# Mutations in a minibinder against a site-specific DNA methyltransferase

The target was an adenine-specific, site-specific DNA methyltransferase.

Target sequence: MTAAVRARPFLKWAGGKGQLLTQIEQRLPEELIGGQIRRYVEPFIGGGAVFLHVAQRYAIEQFVLFDINRELVLAYRTIQRAVEALIVRLSELERLYYAEPPEERRAFFYRVRTRFNAGIEAIDFERFDDRWIERTAQLIFLNRTCYNGLFRTNAHSQFNVPFGRYRQPTICMGDNLQAVAAVLARARIESGDFTASAPLADRHSFFYFDPPYRPISKTARFTAYSAQRFDDAAQLRLAEFYRQLHTTGAYLLLSNSDPRNGDPEDDFFERAYAGFAIERVSASRMVNCNANRRGAISELLIANYCVNGL

Starting minibinder sequence: MAKLSEFNRDDLIYIIIALLSKIFGEVDDKKEYKALSKMSKQELIALIKKLWRHYGGFTPPNPD

Co-folded model of the target and the binder:
């Protein structure tokens, strides 16, 4: 099957790994590169940069992708099942947006956001129908036109990110959506917590974990609202899960924040992942180009296997 | 992309709420808004930049 256009993430997604791909590629297990891995699993798919990269370069029989964000899962499944209808609808939104005079485009954005938010009650997140197409088109439109591609819905499933004020956003990338759909043809896409991936782990499986990152530092404003889903207890729970999967023979790679960017003595991950290889990598070339400024921002890659050449 | 100084205070507050949600998971919009509404516009902008730059491993959503 030809992929005339190399598939790239269809959403702007905070925490995407586009700039880290080279570092991750260099640290893939030899077994994956050699074609011995049969199953690829991402318990936190997010924007999907690593998945799309691997799926287009290596022969792997099965891909299984999880995310707890049901709106994201719905979007992936819509592309998988109905990409042509999605492109038609998203192109129409783009046309209508640009038909507005520039000064009216903010109002257009908020009308789409209002319709998206009002439409949640009609969505069956478990059973595909044509409403998924409209919802995914609206989601991509909002993502491409809101501030910095931030995707956020509150406890009532309301998208509330403001208009981004871009002059000429690219909204419908139809060729890319087709390429993404082709890659997704061999994927299972599941809504669920990362623990739902446990039955997939065996010695022929590779897991890439891209969890919510641990904050490097906290301010008084963070601490006032820190009763949340992915605190240090959640990071420790993920570490326990990682260790459980290790016993199955699965190959595991996890990325996270480097707390030593803020506190050189912070050994949280060294303790949580004791016994596993922890490597610090730089994600930004811009920091390297400005070596006259302070040191580079690093991220952690944690593997349960020997990375060749380290 | 418009400079952060071109956004009104409400927009800046909801940008911060979105960033906090990425860090901490679900947050209470009303509580966050109330707390953030006490900050000056310059303080809100500084907080956005801090959340973007100092959040461990956080890659900006628009790298090109």
């Amino acid at each position: 099957m030809t992929a005339a256009v190399r598939a790239r993430p269809f959403l702007k997604w905070a925490g995407g790994k586009g700039q880290l791909l080279t570092q991750i590629e260099q640290r893939l297990p030899e077994e994956l590169i050699g074609g011995q891995i049969r199953r690829y699993v991402e318990p936190f798919i997010g924007g999907g940069a690593v998945f799309l990269h691997v799926a287009q370069r290596y022969a792997i029989e099965q891909f299984v992708l999880f995310d707890i964000n049901r709106e994201l899962v719905l979007a992936y499944r819509t592309i998988q099942r109905a990409v042509e209808a999605l492109i038609v609808r998203l192109s129409e939104l783009e046309r209508l947006y640009y038909a507005e005079p520039p000064e009216e485009r903010r109002a257009f954005f908020y009308r789409v956001r209002t319709r998206f938010n009002a439409g949640i009650e009609a969505i069956d997140f478990e059973r595909f129908d044509d409403r998924w197409i409209e919802r995914t088109a609206q989601l991509i439109f909002l993502n491409r036109t809101c501030y910095n591609g931030l995707f956020r819905t509150n406890a009532h499933s309301q998208f509330n990110v403001p208009f981004g004020r871009y002059r000429q956003p690219t909204i419908c990338m139809g060729d890319n959506l087709q390429a993404v759909a082709a890659v997704l043809a061999r994927a299972r896409i599941e809504s669920g917590d990362f623990t739902a991936s446990a039955p997939l782990a065996d010695r022929h499986s590779f897991f890439y974990f891209d969890p919510p990152y641990r904050p490097i530092s906290k301010t008084a404003r963070f601490t006032a609202y820190s009763a949340q889903r992915f605190d240090d207890a959640a990071q420790l729970r993920l570490a326990e899960f990682y260790r459980q999967l290790h016993t199955t023979g699965a190959y595991l790679l996890l990325s996270n924040s480097d707390p030593r960017n803020g506190d050189p003595e912070d050994d949280f991950f060294e303790r949580a992942y004791a016994g596993f290889a922890i490597e610090r990598v730089s994600a930004s070339r811009m920091v390297n180009c400005n070596a006259n400024r302070r040191g580079a921002i690093s991220e952690l890659l944690i593997a349960n296997y020997c990375v060749n050449g380290l | 992309m418009a400079k952060l100084s071109e956004f009104n205070r409400d927009d800046l507050i909801y940008i911060i709420i979105a960033l906090l949600s990425k860090i901490f998971g679900e947050v209470d919009d009303k509580k966050e808004y109330k707390a953030l509404s006490k900050m000056s516009k310059q303080e809100l902008i500084a907080l956005i930049k801090k959340l973007w730059r100092h959040y461990g491993g956080f890659t900006p959503p628009n790298p090109d």

All structures and outcomes described here were predicted by computation, and none was measured experimentally.

## D29S

All told, the D29S candidate was predicted to bind the target about as well as the starting design. In helix 2 of the binder, D29 had formed a salt bridge with target R152 and hydrogen bonds to target N154 and N160. Serine offered only a hydrogen bond to R152, but the pose shifted, and binder A2 and I23 gained backbone hydrogen bonds with target G164 and Y213, respectively. These may have offset the loss. The starting sequence remained the working design.

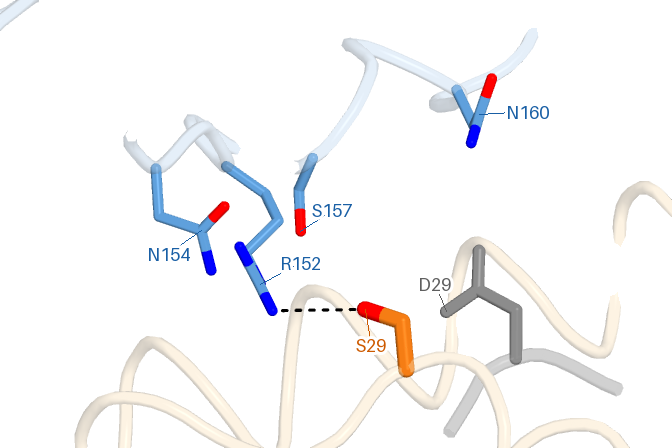
D29S is shown with the old side chain in gray, the new one in orange, and target R152, N154, S157 and N160 in blue. Each close-up shows one of several predicted models, with close polar atoms joined by dashes; some don't hold up in repeat predictions, and the text doesn't count them.

## A18F

With A18F in place, binding was expected to decrease sharply relative to the working design. Binder A18, in helix 1, had rested against target L150 and R152, whereas the phenylalanine candidate could not be placed reliably on the target. A space suited to a methyl group probably could not accommodate an aromatic ring, and alanine was retained.

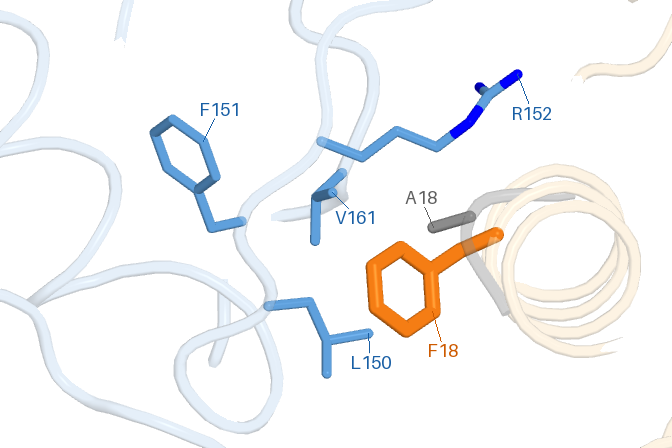
A18F is shown with target L150, F151, R152 and V161.

## A18L

The A18L candidate, set against the working design, was a weaker predicted binder, though the drop was smaller than for phenylalanine. It too lacked a dependable bound structure and was set aside. Leucine would ordinarily suit a nonpolar neighbor such as target L150, so the results at this position together suggested a limit on size.

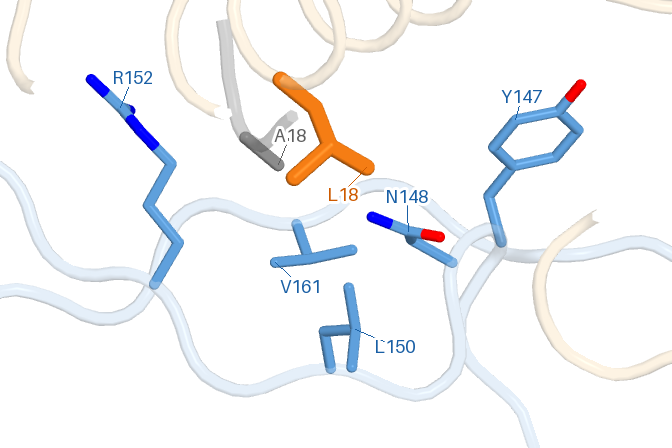
A18L is shown with target Y147, N148, L150, R152 and V161.

## I15F

In silico, I15F lowered affinity for the target. Binder I15, in helix 1, had packed against the rings of target Y147 and P162. No trustworthy pose emerged with phenylalanine, which is also hydrophobic but whose longer, flat side chain may have fitted this surface poorly. Isoleucine was kept.

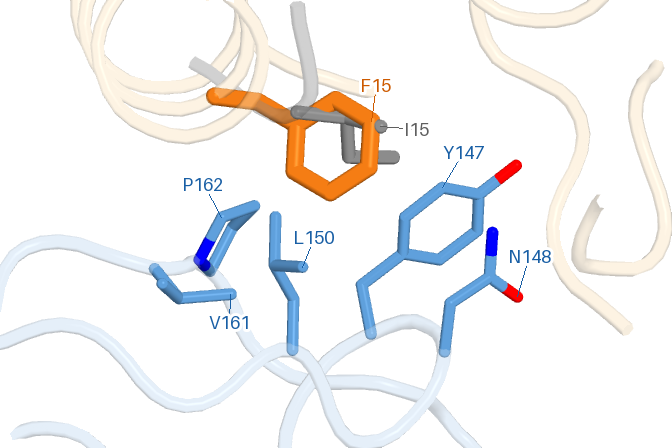
I15F is shown with target Y147, N148, L150, V161 and P162.

## D11L

When D11L was introduced, the modelled complex was far weaker, and the mutation was dropped. Binder D11, in helix 1, had lain against target P162, and the leucine candidate had no well-defined placement. That contact alone did not explain so large a loss, although the charge or compactness of aspartate may have mattered.

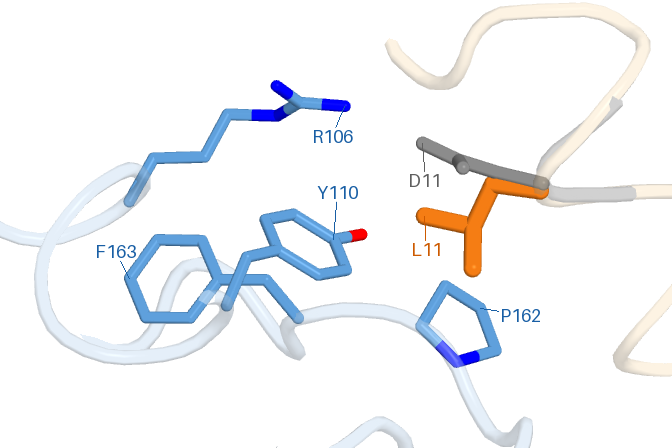
The D11L candidate is laid onto the earlier design's pose, with target R106, Y110, P162 and F163.

## F7D

Overall, the F7D candidate was computed to bind much as the working design did. In the binder's N-terminal loop, F7 had packed against target Y147 and R165, whereas aspartate formed a salt bridge with R165. The pose shifted, with binder D11 gaining a hydrogen bond to target Y110 and binder A18 losing contact with target L150. Polar interactions appeared to compensate for the lost packing, and F7 was retained.

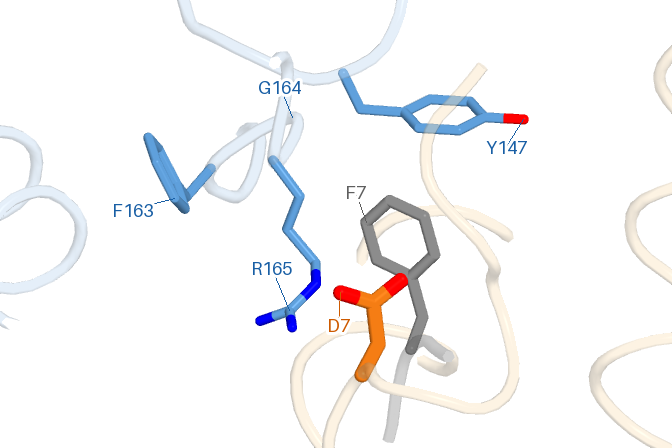
F7D is shown with target Y147, F163, G164 and R165.

## K22W

Once K22W was made, binding was expected to stay about level with the working design. Binder K22, in helix 1, had contacted target A14. Tryptophan kept that contact, reached target W13 and hydrogen-bonded to the backbone of target F151. The site evidently had room for a large ring, but the added contacts brought no clear benefit, and lysine stayed.

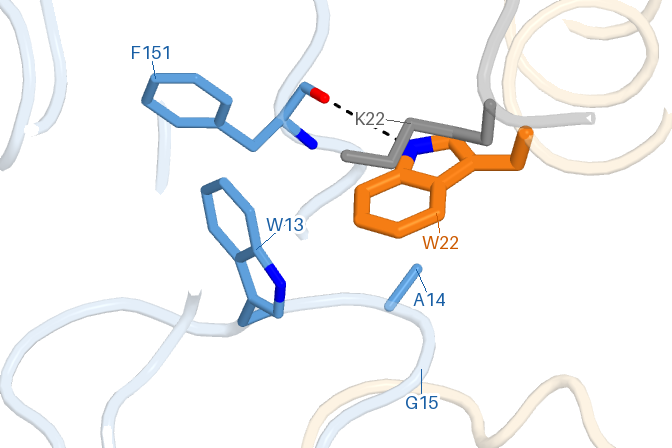
K22W is shown with target W13, A14, G15 and F151.

## G56E

Set against the working design, the G56E candidate was predicted to be a roughly equivalent binder. In the loop after binder helix 3, G56 had only grazed target Y213, and glutamate made similarly marginal contact with target M286 and I297. These nonpolar side chains offered no partner for a carboxylate, which may explain the lack of gain. The mutation was not kept.

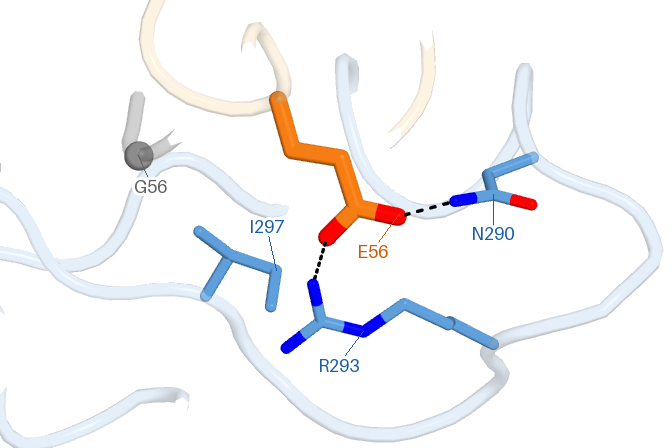
G56E is shown with the old binder laid onto the new pose, alongside target N290, R293 and I297.

## G56P

In silico, G56P raised affinity for the target. Where binder G56 had scarcely reached target Y213, proline packed against target I216, S257 and I297. Its compact nonpolar ring probably suited the isoleucines better than glycine or glutamate did, and its restricted backbone may have reduced the cost of ordering the loop. G56P was carried into the working design.

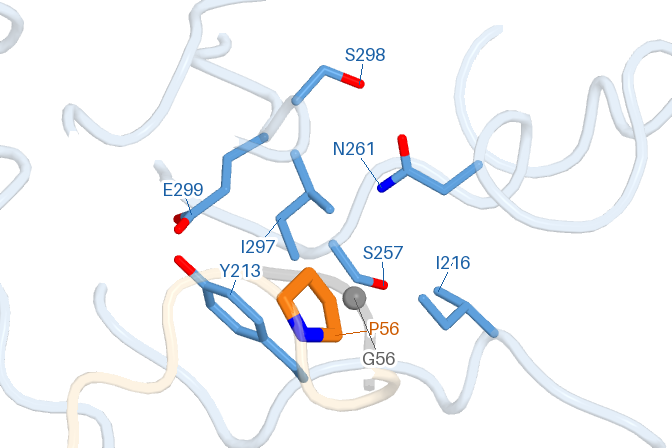
G56P is shown with target residues including Y213, I216, S257 and I297.

## E26Y

When E26Y was added, the predicted complex was about as tight as with G56P alone. In that design, binder E26, in the loop between helices 1 and 2, lay against target R229, which tyrosine only brushed. Binder K22 gained a hydrogen bond to the backbone of target F151, while binder P56 lost contact with target I216. These changes may have balanced out, and glutamate was retained.

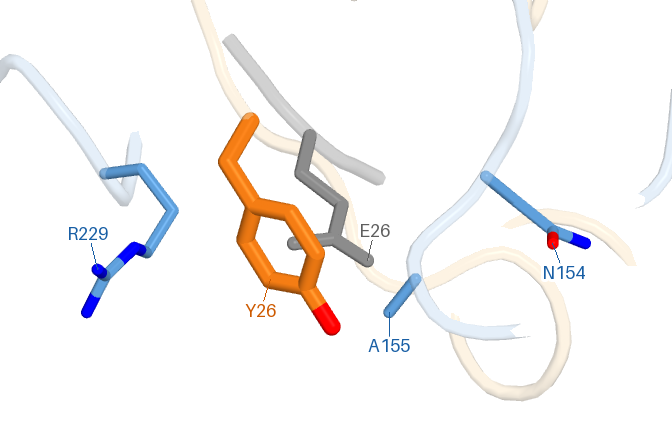
E26Y is shown with target N154, A155 and R229.

## L51I

All told, the L51I candidate was predicted to bind far more strongly than the working design. Both leucine and isoleucine packed against target F222 from binder helix 3, so the local contact did not explain the gain. The pose shifted, however: binder A2 formed a backbone hydrogen bond with target G164, and binder I23 and F24 gained packing against target Y213 and R214, respectively. Binder W52 lost contact with target N148, as did binder P56 with target I216.

Isoleucine branches closer to the backbone than leucine, and this difference in shape may have seated the whole binder more favorably. L51I joined G56P in the working design.

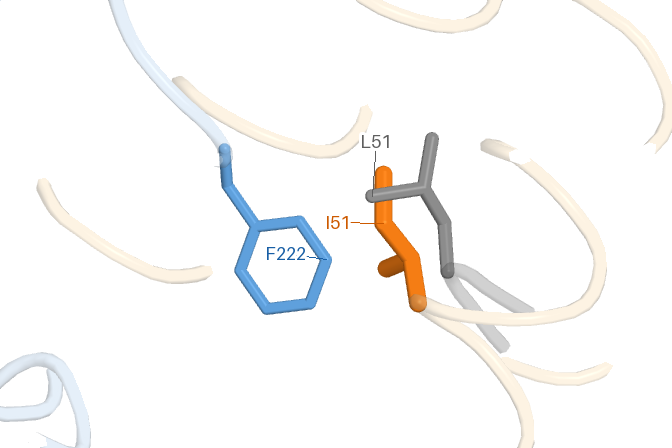
L51I is shown with target F222.

## V27G

With V27G added, binding was expected to remain close to that of the L51I/G56P working design. Binder V27, in the loop before helix 2, had hydrogen-bonded through its backbone to target R152, whereas glycine made only glancing contact with target R229. That arginine gained a backbone hydrogen bond from binder G25 and a salt bridge with binder E32, suggesting that a more flexible loop had exchanged one polar anchor for another. Valine was kept.

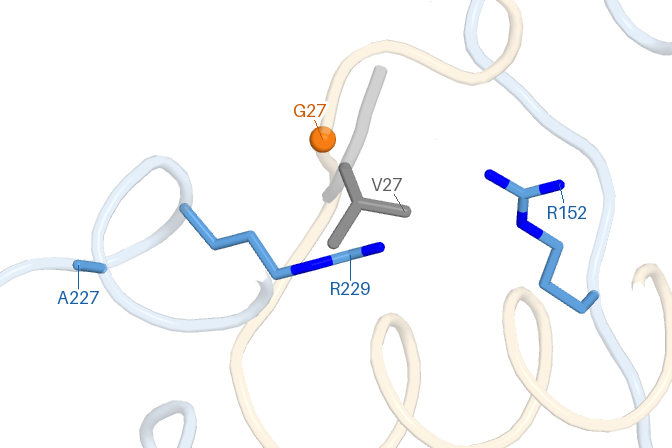
V27G is shown with target R152, A227 and R229.

## D29E

The D29E candidate, compared with the working design, was modelled as an essentially equivalent binder. Like aspartate, glutamate at this helix 2 position formed a salt bridge with target R152 and both hydrogen-bonded to and packed against target N154. The longer side chain seemed to be tolerated, although binder V27 lost its backbone hydrogen bond to R152. Aspartate remained.

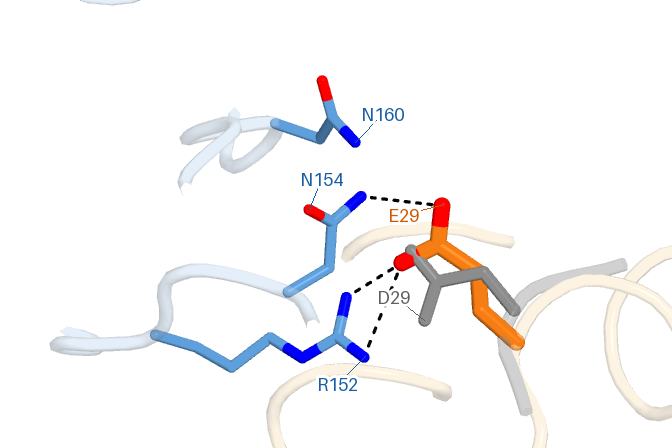
D29E is shown with target R152, N154 and N160.

## P60D

In silico, P60D did not appreciably alter affinity for the target. In the binder's C-terminal loop, P60 had packed against target N148. Aspartate preserved that contact and added a backbone hydrogen bond to it, a salt bridge with target K12, and packing and a hydrogen bond with target Y166. The cost of desolvating a charge and giving up proline's rigidity may have cancelled these gains. The mutation was not adopted.

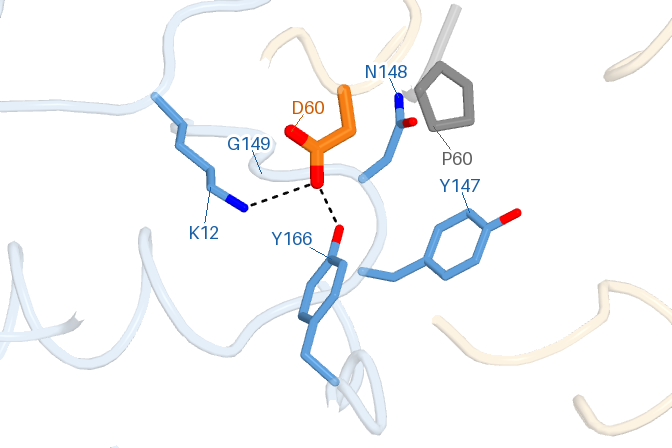
P60D is shown with target K12, Y147, N148, G149 and Y166.

## The design and its interface

The best design overall was L51I/G56P, which had a confidently modelled interface and was predicted to bind far better than the starting design.

Final sequence: MAKLSEFNRDDLIYIIIALLSKIFGEVDDKKEYKALSKMSKQELIALIKKIWRHYPGFTPPNPD

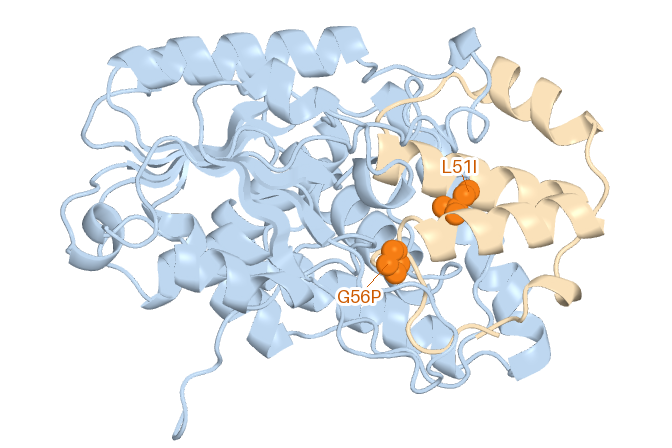
The whole final complex is shown with the target in pale blue, the binder in pale orange, and the L51I/G56P side chains as orange spheres.

The predictions favored a binder whose helix 1 fitted closely against the target: aspartate at position 11 beside target P162, isoleucine at 15 against target Y147 and P162, and a small alanine at 18 against target L150 and R152. They also favored isoleucine at binder position 51 against target F222 and proline at 56 against target I297, in a pose that brought binder I23 and F24 onto the target loop from Y213 to P215.

Binder position 29 accepted aspartate, glutamate or serine, each a polar partner for target R152. Binder positions 7, 22, 26, 27 and 60 tolerated the substitutions tried, but new contacts there did not improve predicted binding. The changes to avoid, on these predictions, were larger hydrophobic side chains on the closely fitted face of helix 1: leucine at 11, phenylalanine at 15, and either residue at 18.